A binder to the single-stranded DNA-binding protein from Rathayibacter faces a mixed chemical problem. The site's strands and loops place aliphatic and aromatic side chains beside charged ones, so a partner has to cover greasy surface without stranding polar groups. Here that partner is a 115-residue nanobody.

Target sequence: MLLTMMTGWVVGAPEPLDPRTDAGRVVFSCLIEQPDGADAVVYAICGGHAAITTLATVRVGDLVSVSGTARLLSAPGSGDRAWVTVEIEAAETTVLVSRPVAVA

Starting nanobody: QVQLVESGGGLVQAGGSLRLSCAASGFISYIYLMAWYRQAPGKEREWVAAILSNSDYTKYADSVKGRFTISRDNAKNTVYLQMNSLKPEDTAVYYCYVLSDDAYWGQGTQVTVSA

Predicted complex (target, then binder):
């Protein structure tokens, strides 16, 4: 079991993980920028009250802290450092910086 | 049953354009991302471009930046690769890739760029 806490920018808005079940789990995605330009993508999966809070408060462009159990899914591309895809399950999420509502 | 069907390959002159499509069906688990890979004869399969399923975030290999554009149509469960300013070194079999509960690969579509 790999327990982790990561900080990243929300790039994919919260949505139901599996609309076929009434499990109430929610998934969103965030980007962790790396110093060498190789980004990591995190998919955070939230259930219970965390899912309700996440749907209510997490928006694209927010800076968030995500904690939970991590699993590496894949490394994109051979010979090119594109990014690492990580799943964080049973995620607890805290909005650190809310992006102001703005007209694009 | 999971299926990935690529289309849009063919023969084109250098400087030309092609648009690849990949229709995905049969996925019951959440799809995290879709991507394109390519393999030239005698070379290793290499990553070309990727797009997240729930965002417009995209990433490209350095060799194709500015020339290729990945996009998706979630209503059709389809990913596209617009390839502009094609070069002979882009000649390869192009494979659709989907990351979900597992990694899934298409059968590939041939792109040939003549000098």
């Amino acid at each position: 079991m790999l327990l982790t806490m990561m900080t990243g920018w929300v790039v994919g808005a919260p949505e139901p993980l599996d609309p076929r079940t009434d499990a109430g789990r929610v998934v969103f995605s965030c980007l962790i920028e790396q110093p060498d330009g190789a980004d990591a993508v995190v998919y955070a999966i939230c259930g219970g009250h965390a899912a309700i809070t996440t749907l209510a408060t997490v928006r694209v462009g927010d800076l968030v802290s995500v904690s939970g159990t991590a699993r590496l899914l894949s490394a994109p591309g051979s010979g090119d450092r594109a990014w690492v895809t990580v799943e964080i399950e049973a995620a607890e999420t805290t909005v650190l910086v809310s992006r102001p509502v703005a007209v694009a | 049953q999971v299926q990935l069907v690529e289309s849009g390959g063919g023969l084109v002159q250098a400087g030309g354009s092609l648009r690849l499509s990949c229709a995905a069906s049969g996925f019951i688990s959440y799809i995290y991302l879709m991507a394109w890979y390519r393999q030239a004869p005698g070379k290793e399969r290499e990553w070309v471009a990727a797009i997240l399923s729930n965002s417009d975030y995209t990433k490209y290999a350095d060799s194709v930046k500015g020339r290729f554009t990945i996009s998706r149509d979630n209503a059709k469960n389809t990913v596209y690769l617009q390839m502009n300013s094609l070069k002979p070194e882009d000649t390869a079999v192009y494979y659709c890739y989907v990351l979900s509960d597992d990694a899934y690969w298409g059968q590939g579509t041939q792109v040939t760029v003549s000098a």

Every structure and binding outcome below is computed, not measured. Numbering runs sequentially along each chain, without an antibody scheme. Substitutions are always in the nanobody, and each design is compared with the baseline, the best design up to that point.

## Design 1

The Ile28Val, Tyr32Trp, Leu52Tyr variant behaves as a weaker binder in the model. In CDR1, Trp32 reaches the target's Ile45 but gives up tyrosine's hydrogen bond to Glu87. In CDR2, Tyr52 trades contact with the target's Trp83 for Tyr43. Either loss could matter, while position 28 only grazes the surface.

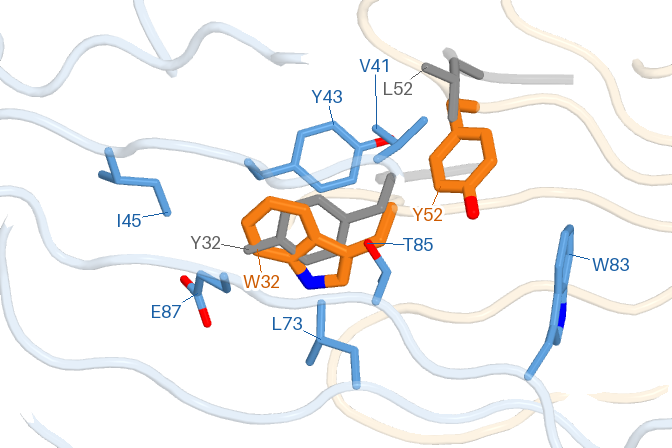
Tyr32Trp and Leu52Tyr near target Tyr43, Trp83 and Glu87, with old side chains gray, new ones orange and target residues blue. Dashes in these pictures mark polar contacts in a single prediction; some don't hold up in repeat predictions, and the text doesn't count them.

## Design 2

The predicted effect of Tyr30Phe, Leu52Ile and Asn54Arg is strongly negative. No reliable pose emerges, so only the old contacts offer clues. Phenylalanine lacks the hydroxyl that Tyr30 offers the target's Glu15, and arginine is much longer than Asn54, which hydrogen-bonds to the target's Ser29.

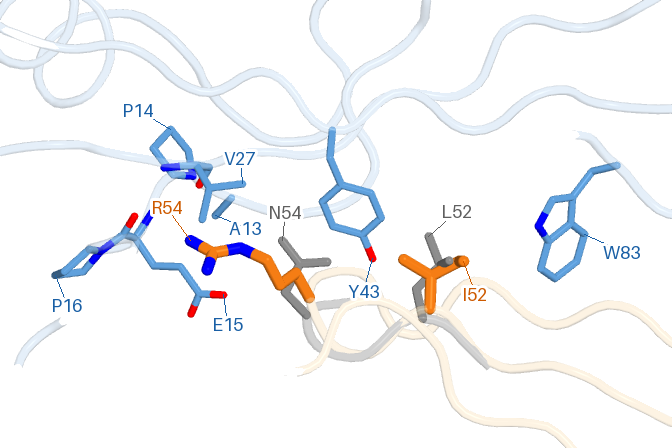
Leu52Ile and Asn54Arg, overlaid on the baseline pose, near target Glu15, Tyr43 and Trp83.

## Design 3

Tyr30Asp, Ser53Thr, Ser55Leu: modelled binding deteriorates sharply, with no dependable pose. Aspartate removes a ring that lies against the target's Leu17, Val27 and Tyr43, and could bring negative charge near Glu15. Leu55 also cannot reproduce serine's side-chain hydrogen bonding near the target's Val11.

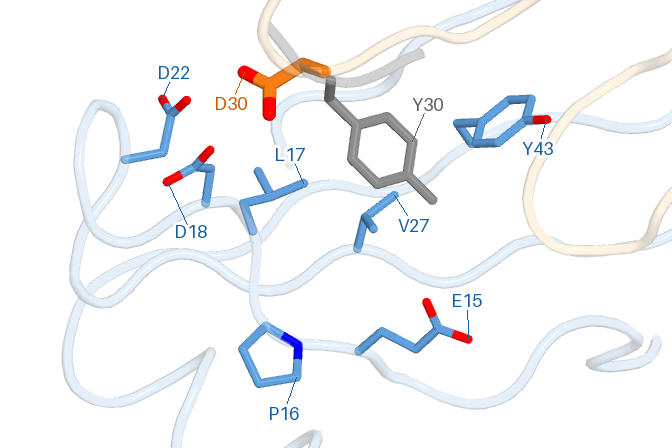
Tyr30Asp beside target Glu15, Leu17, Val27 and Tyr43.

## Design 4

With Leu33Glu, Ser53Ala and Asp101Ser engineered in, the target is expected to find a tighter partner. Leu33 simply rests on the target's Trp83, whereas Glu33 keeps that contact and hydrogen-bonds to both Trp83 and Thr85. This plausibly outweighs the loss of Ser55's bond to the target backbone, although Ala53 and Ser101 may contribute despite making little contact. All three join the baseline.

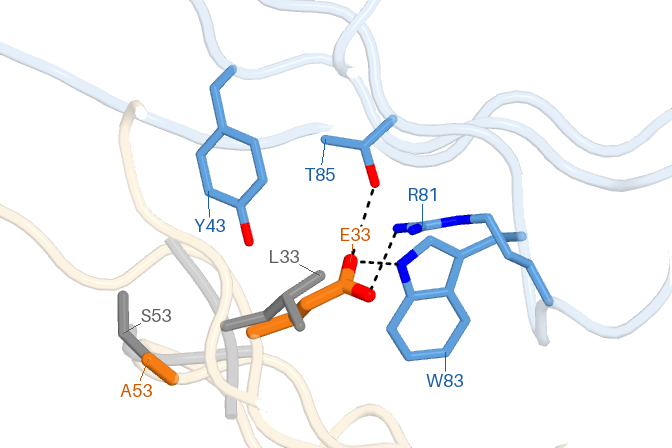
Leu33Glu and Ser53Ala with target Tyr43, Arg81, Trp83 and Thr85.

## Design 5

Glu33Asp, Thr58Phe and Tyr97Gln versus the baseline: a large predicted advantage to the baseline. The variant has no trustworthy pose. Aspartate may be too short for Glu33's hydrogen bonds, and glutamine removes the CDR3 ring that sits on the target's Pro76.

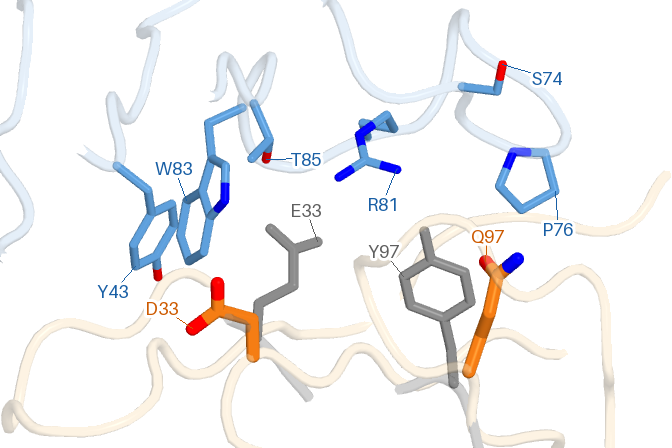
Glu33Asp and Tyr97Gln, overlaid on the baseline pose, near target Pro76, Trp83 and Thr85.

## Design 6

With Leu52Tyr and Asn54Thr in place, computed binding falls. Thr54 preserves the hydrogen bond to the target's Ser29, but Tyr52 again loses Trp83, holding only Val41. The nanobody's Glu33 and Tyr57 also lose interactions with that tryptophan, suggesting that the larger ring disturbs the fit around it.

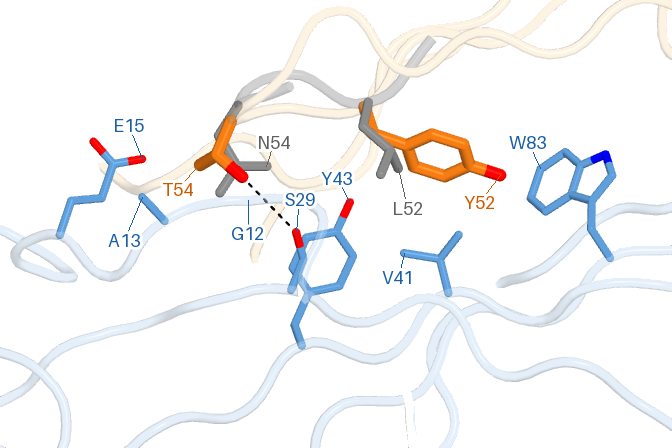
Leu52Tyr and Asn54Thr near target Ser29, Val41 and Trp83.

## Design 7

The Glu33Ile, Leu52Lys variant is modelled as a severely compromised binder, without a credible pose. Isoleucine cannot make Glu33's hydrogen bonds, and lysine puts a charge where leucine meets the target's nonpolar Val41 and Trp83. Since the starting design tolerates leucine at 33, lost hydrogen bonds alone seem an incomplete explanation.

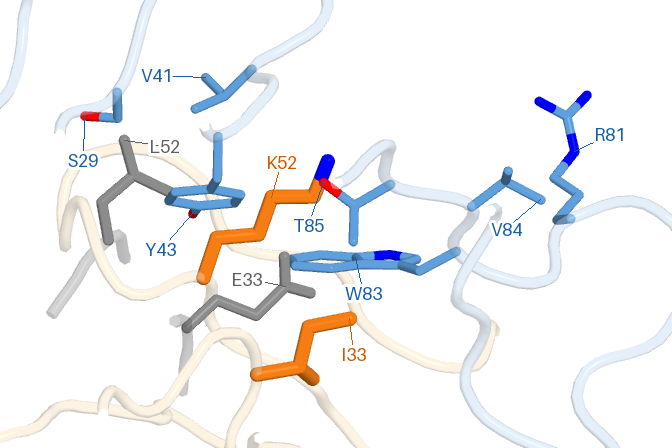
Leu52Lys and Glu33Ile near target Val41, Trp83 and Thr85.

## Design 8

The computed effect of Tyr30Phe and Tyr32Thr is negative. Phe30 still covers the target's Leu17 and Val27 but loses Glu15. Thr32 retains its backbone hydrogen bond and contact with the target's Tyr43, yet no longer reaches Leu73 or Glu87. Both tyrosines appear suited to this mixed surface, with a ring for packing and a hydroxyl for a glutamate.

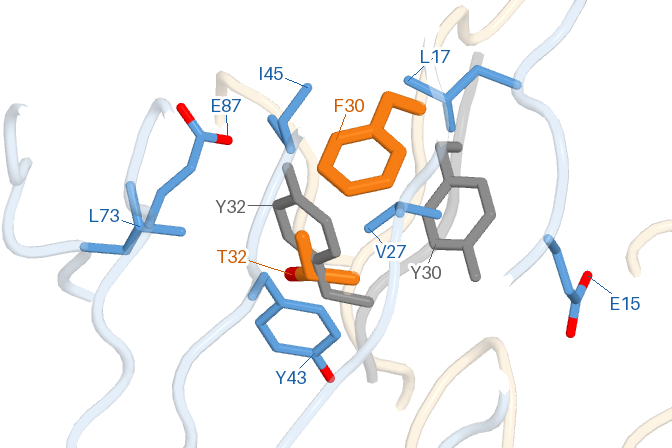
Tyr30Phe and Tyr32Thr with target Glu15, Leu17, Tyr43, Leu73 and Glu87.

## Design 9

Asp56Gly, Asp102Gly, Ala103Ser: predicted binding improves over the baseline. Direct contacts explain little, since neither position 56 nor 102 steadily touches the target and Ser103 only brushes its Ser74–Pro76 loop.

Elsewhere, the nanobody's Ala53 and Asn54 gain hydrogen bonds involving backbone atoms, with the target's Tyr43 and Ala13 respectively, while Glu33 loses its bond to the target's Thr85. The glycines may let the loops settle differently, or shedding two negative charges may help. All three substitutions carry forward.

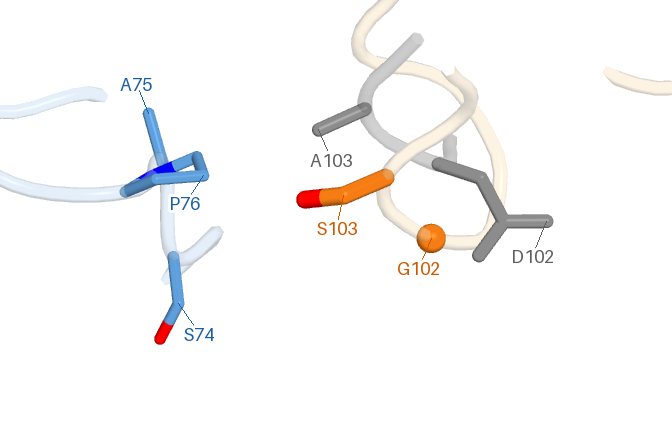
Ala103Ser and Asp102Gly with target Ser74, Ala75 and Pro76.

## Design 10

Given Ala50Leu, Asn54Asp and Leu99Asp, the target is expected to find a far looser partner. No convincing pose forms. In the baseline, Asn54 hydrogen-bonds to the target's Ala13, Glu15 and Ser29, and aspartate would remove its donor group and set a like charge beside Glu15. Leu50 may crowd the target's Trp83, while Asp99 replaces hydrophobic packing on its Leu73 and Thr85 with a charge.

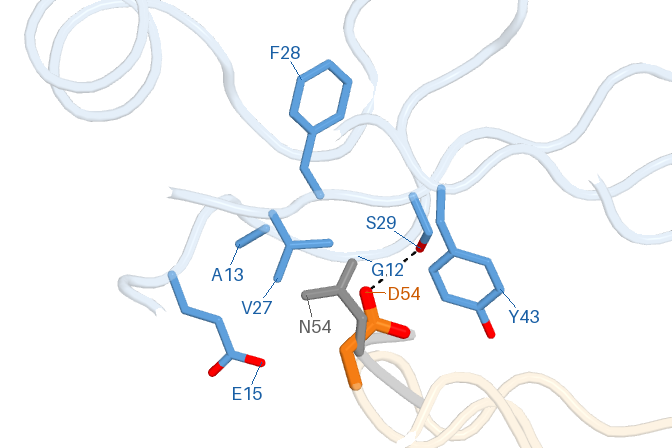
Asn54Asp near target Ala13, Glu15 and Ser29.

## Design 11

Tyr32Ile, Leu52Met and Asn54Lys versus the baseline: the prediction heavily favors the baseline. With no reliable pose, the cause is uncertain. Isoleucine cannot hydrogen-bond to the target's Glu87, and lysine, though opposite in charge to its Glu15, lacks asparagine's compact pairing of donor and acceptor. Met52's share is unknown.

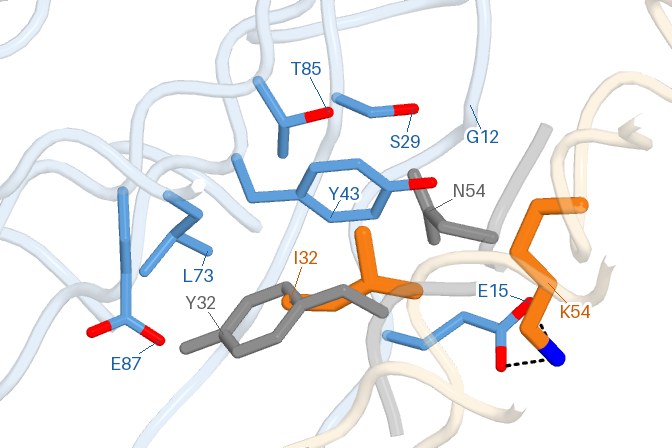
Asn54Lys and Tyr32Ile near target Glu15, Ser29, Tyr43 and Glu87.

## Design 12

With Tyr57Trp and Tyr97Phe in place, modelled binding rises. Tyr57 touches the target's Val11, and the broader tryptophan spans both Val11 and Leu31. Phe97 keeps the packing on the target's Ala75 and Pro76, so the hydroxyl looks dispensable there. The nanobody's Ser103 also gains a hydrogen bond to the backbone of target Ser74, though Tyr30 slips off target Tyr43. Both substitutions enter the baseline, and the credit cannot be divided between them.

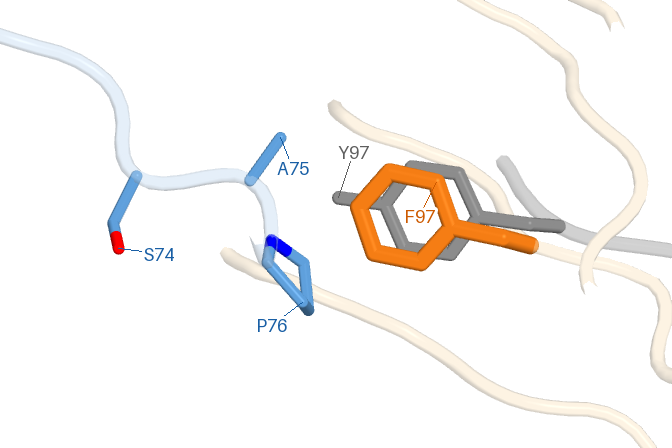
Tyr97Phe beside target Ser74, Ala75 and Pro76.

## Design 13

The Glu33Asp, Ala53Trp variant is predicted to be a much poorer binder. In this baseline Glu33 forms a salt bridge with the target's Arg81, which the shorter Asp33 loses. Trp53 hardly touches the target's Tyr43 and forfeits Ala53's backbone hydrogen bond to it. Too little reach at one position and too much bulk at the other are both plausible causes.

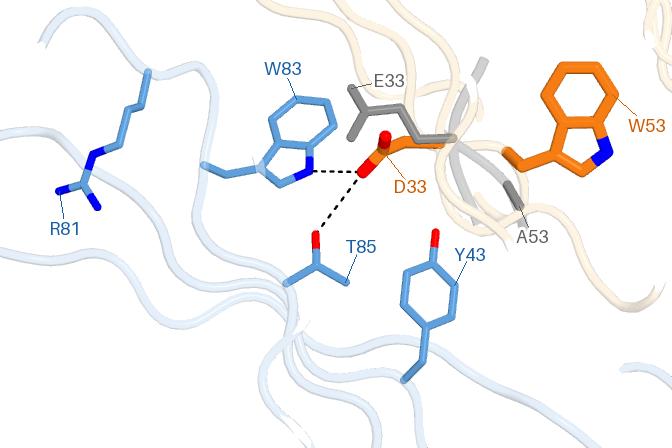
Glu33Asp and Ala53Trp with target Tyr43, Arg81 and Trp83.

## Design 14

The expected effect of Lys59Arg and Ser101Gln is roughly neutral. Arg59 lies against the target's Trp83 as lysine does, consistent with either long, positive side chain suiting that ring. Gln101 adds a backbone hydrogen bond with the target's Arg71 without apparent benefit. Neither substitution is kept.

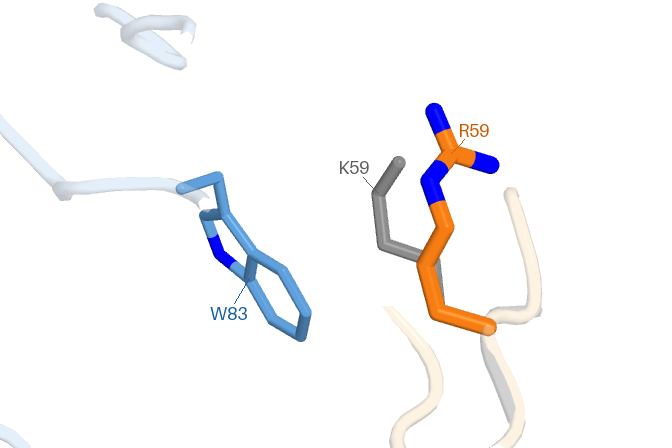
Lys59Arg against target Trp83.

## Design 15

Ala50Val, Asn54Tyr, Ser55Asn: computed binding deteriorates greatly. Val50 still meets the target's Trp83, but Tyr54 loses asparagine's entire hydrogen-bond network and Asn55 leaves the target's Val11. The nanobody's Leu52 and Ala53 lose interactions too, suggesting that much of CDR2 has pulled away.

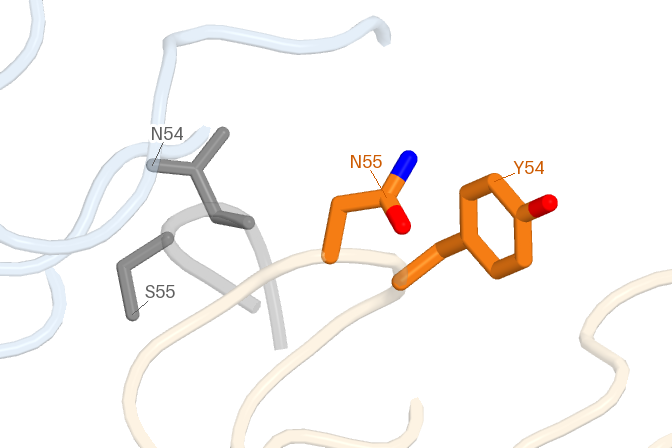
Asn54Tyr and Ser55Asn, with the old binder overlaid on the new pose and no target residue close enough to draw.

## Design 16

With Ile28Glu, Leu52Phe and Lys59Val built in, the target is predicted to find a looser partner. Phe52 still contacts the target's Val41 and Trp83, Val59 still meets Trp83, and Glu28 gives up only a glancing touch on the target's Arg20. The contacts do not explain this decline.

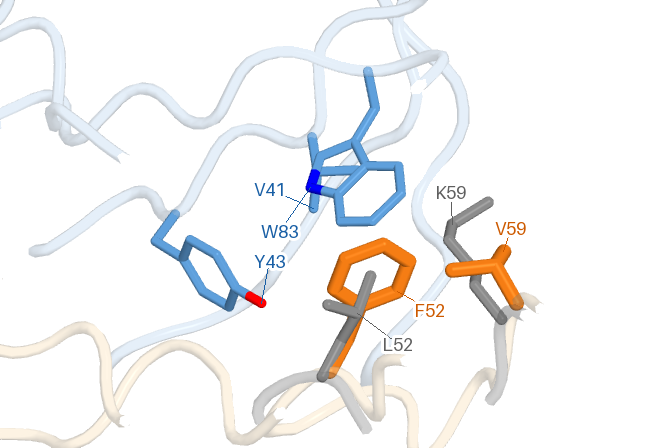
Leu52Phe and Lys59Val near target Val41, Tyr43 and Trp83.

## What this target wants

Design 12 is the best overall, with a confidently modelled interface and far better predicted binding than the start. It carries Leu33Glu, Ser53Ala, Asp56Gly, Tyr57Trp, Tyr97Phe, Asp101Ser, Asp102Gly and Ala103Ser.

Final nanobody: QVQLVESGGGLVQAGGSLRLSCAASGFISYIYEMAWYRQAPGKEREWVAAILANSGWTKYADSVKGRFTISRDNAKNTVYLQMNSLKPEDTAVYYCFVLSSGSYWGQGTQVTVSA

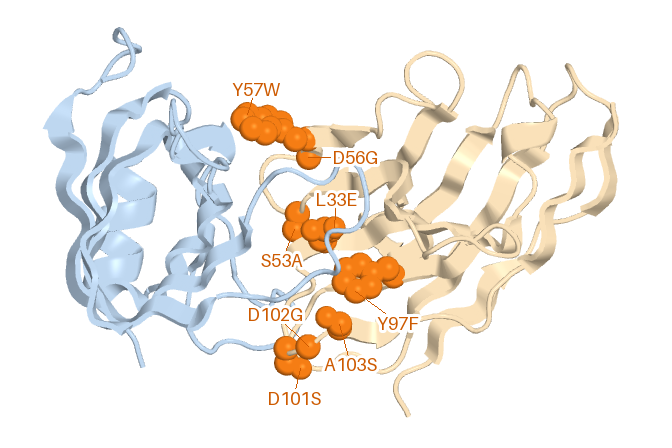
The whole final complex, with the target pale blue, the nanobody pale orange and side chains that differ from the start as orange spheres.

Because substitutions were made in groups, preferences at single positions remain inferences. In CDR1, the predictions favor tyrosines at 30 and 32, which combine packing with hydrogen bonds to the target's Glu15 and Glu87. Position 33 appears to suit glutamate, long enough to reach the target's Arg81.

In CDR2, they favor small residues at 50, 53 and 55, and asparagine at 54 to bond with the target's Ala13, Glu15 and Ser29. The target's Trp83 is a hub for the nanobody's Trp47, Ala50, Leu52 and Lys59, with arginine an apparently acceptable alternative at 59. Tryptophan at 57 covers the target's Val11 and Leu31.

In CDR3, they favor nonpolar Phe97 and Leu99 against the target's Pro76 and Leu73 respectively, and Ser103 beside its backbone. The best design also sheds aspartates at 56, 101 and 102, none of which made steady contact.

The predictions argue against shortening Glu33, stripping the hydroxyls from the two CDR1 tyrosines, adding bulk at 53, or putting charge on hydrophobic patches. Every design that replaces Leu52 or Asn54 is predicted to bind less well, so both are best left in place.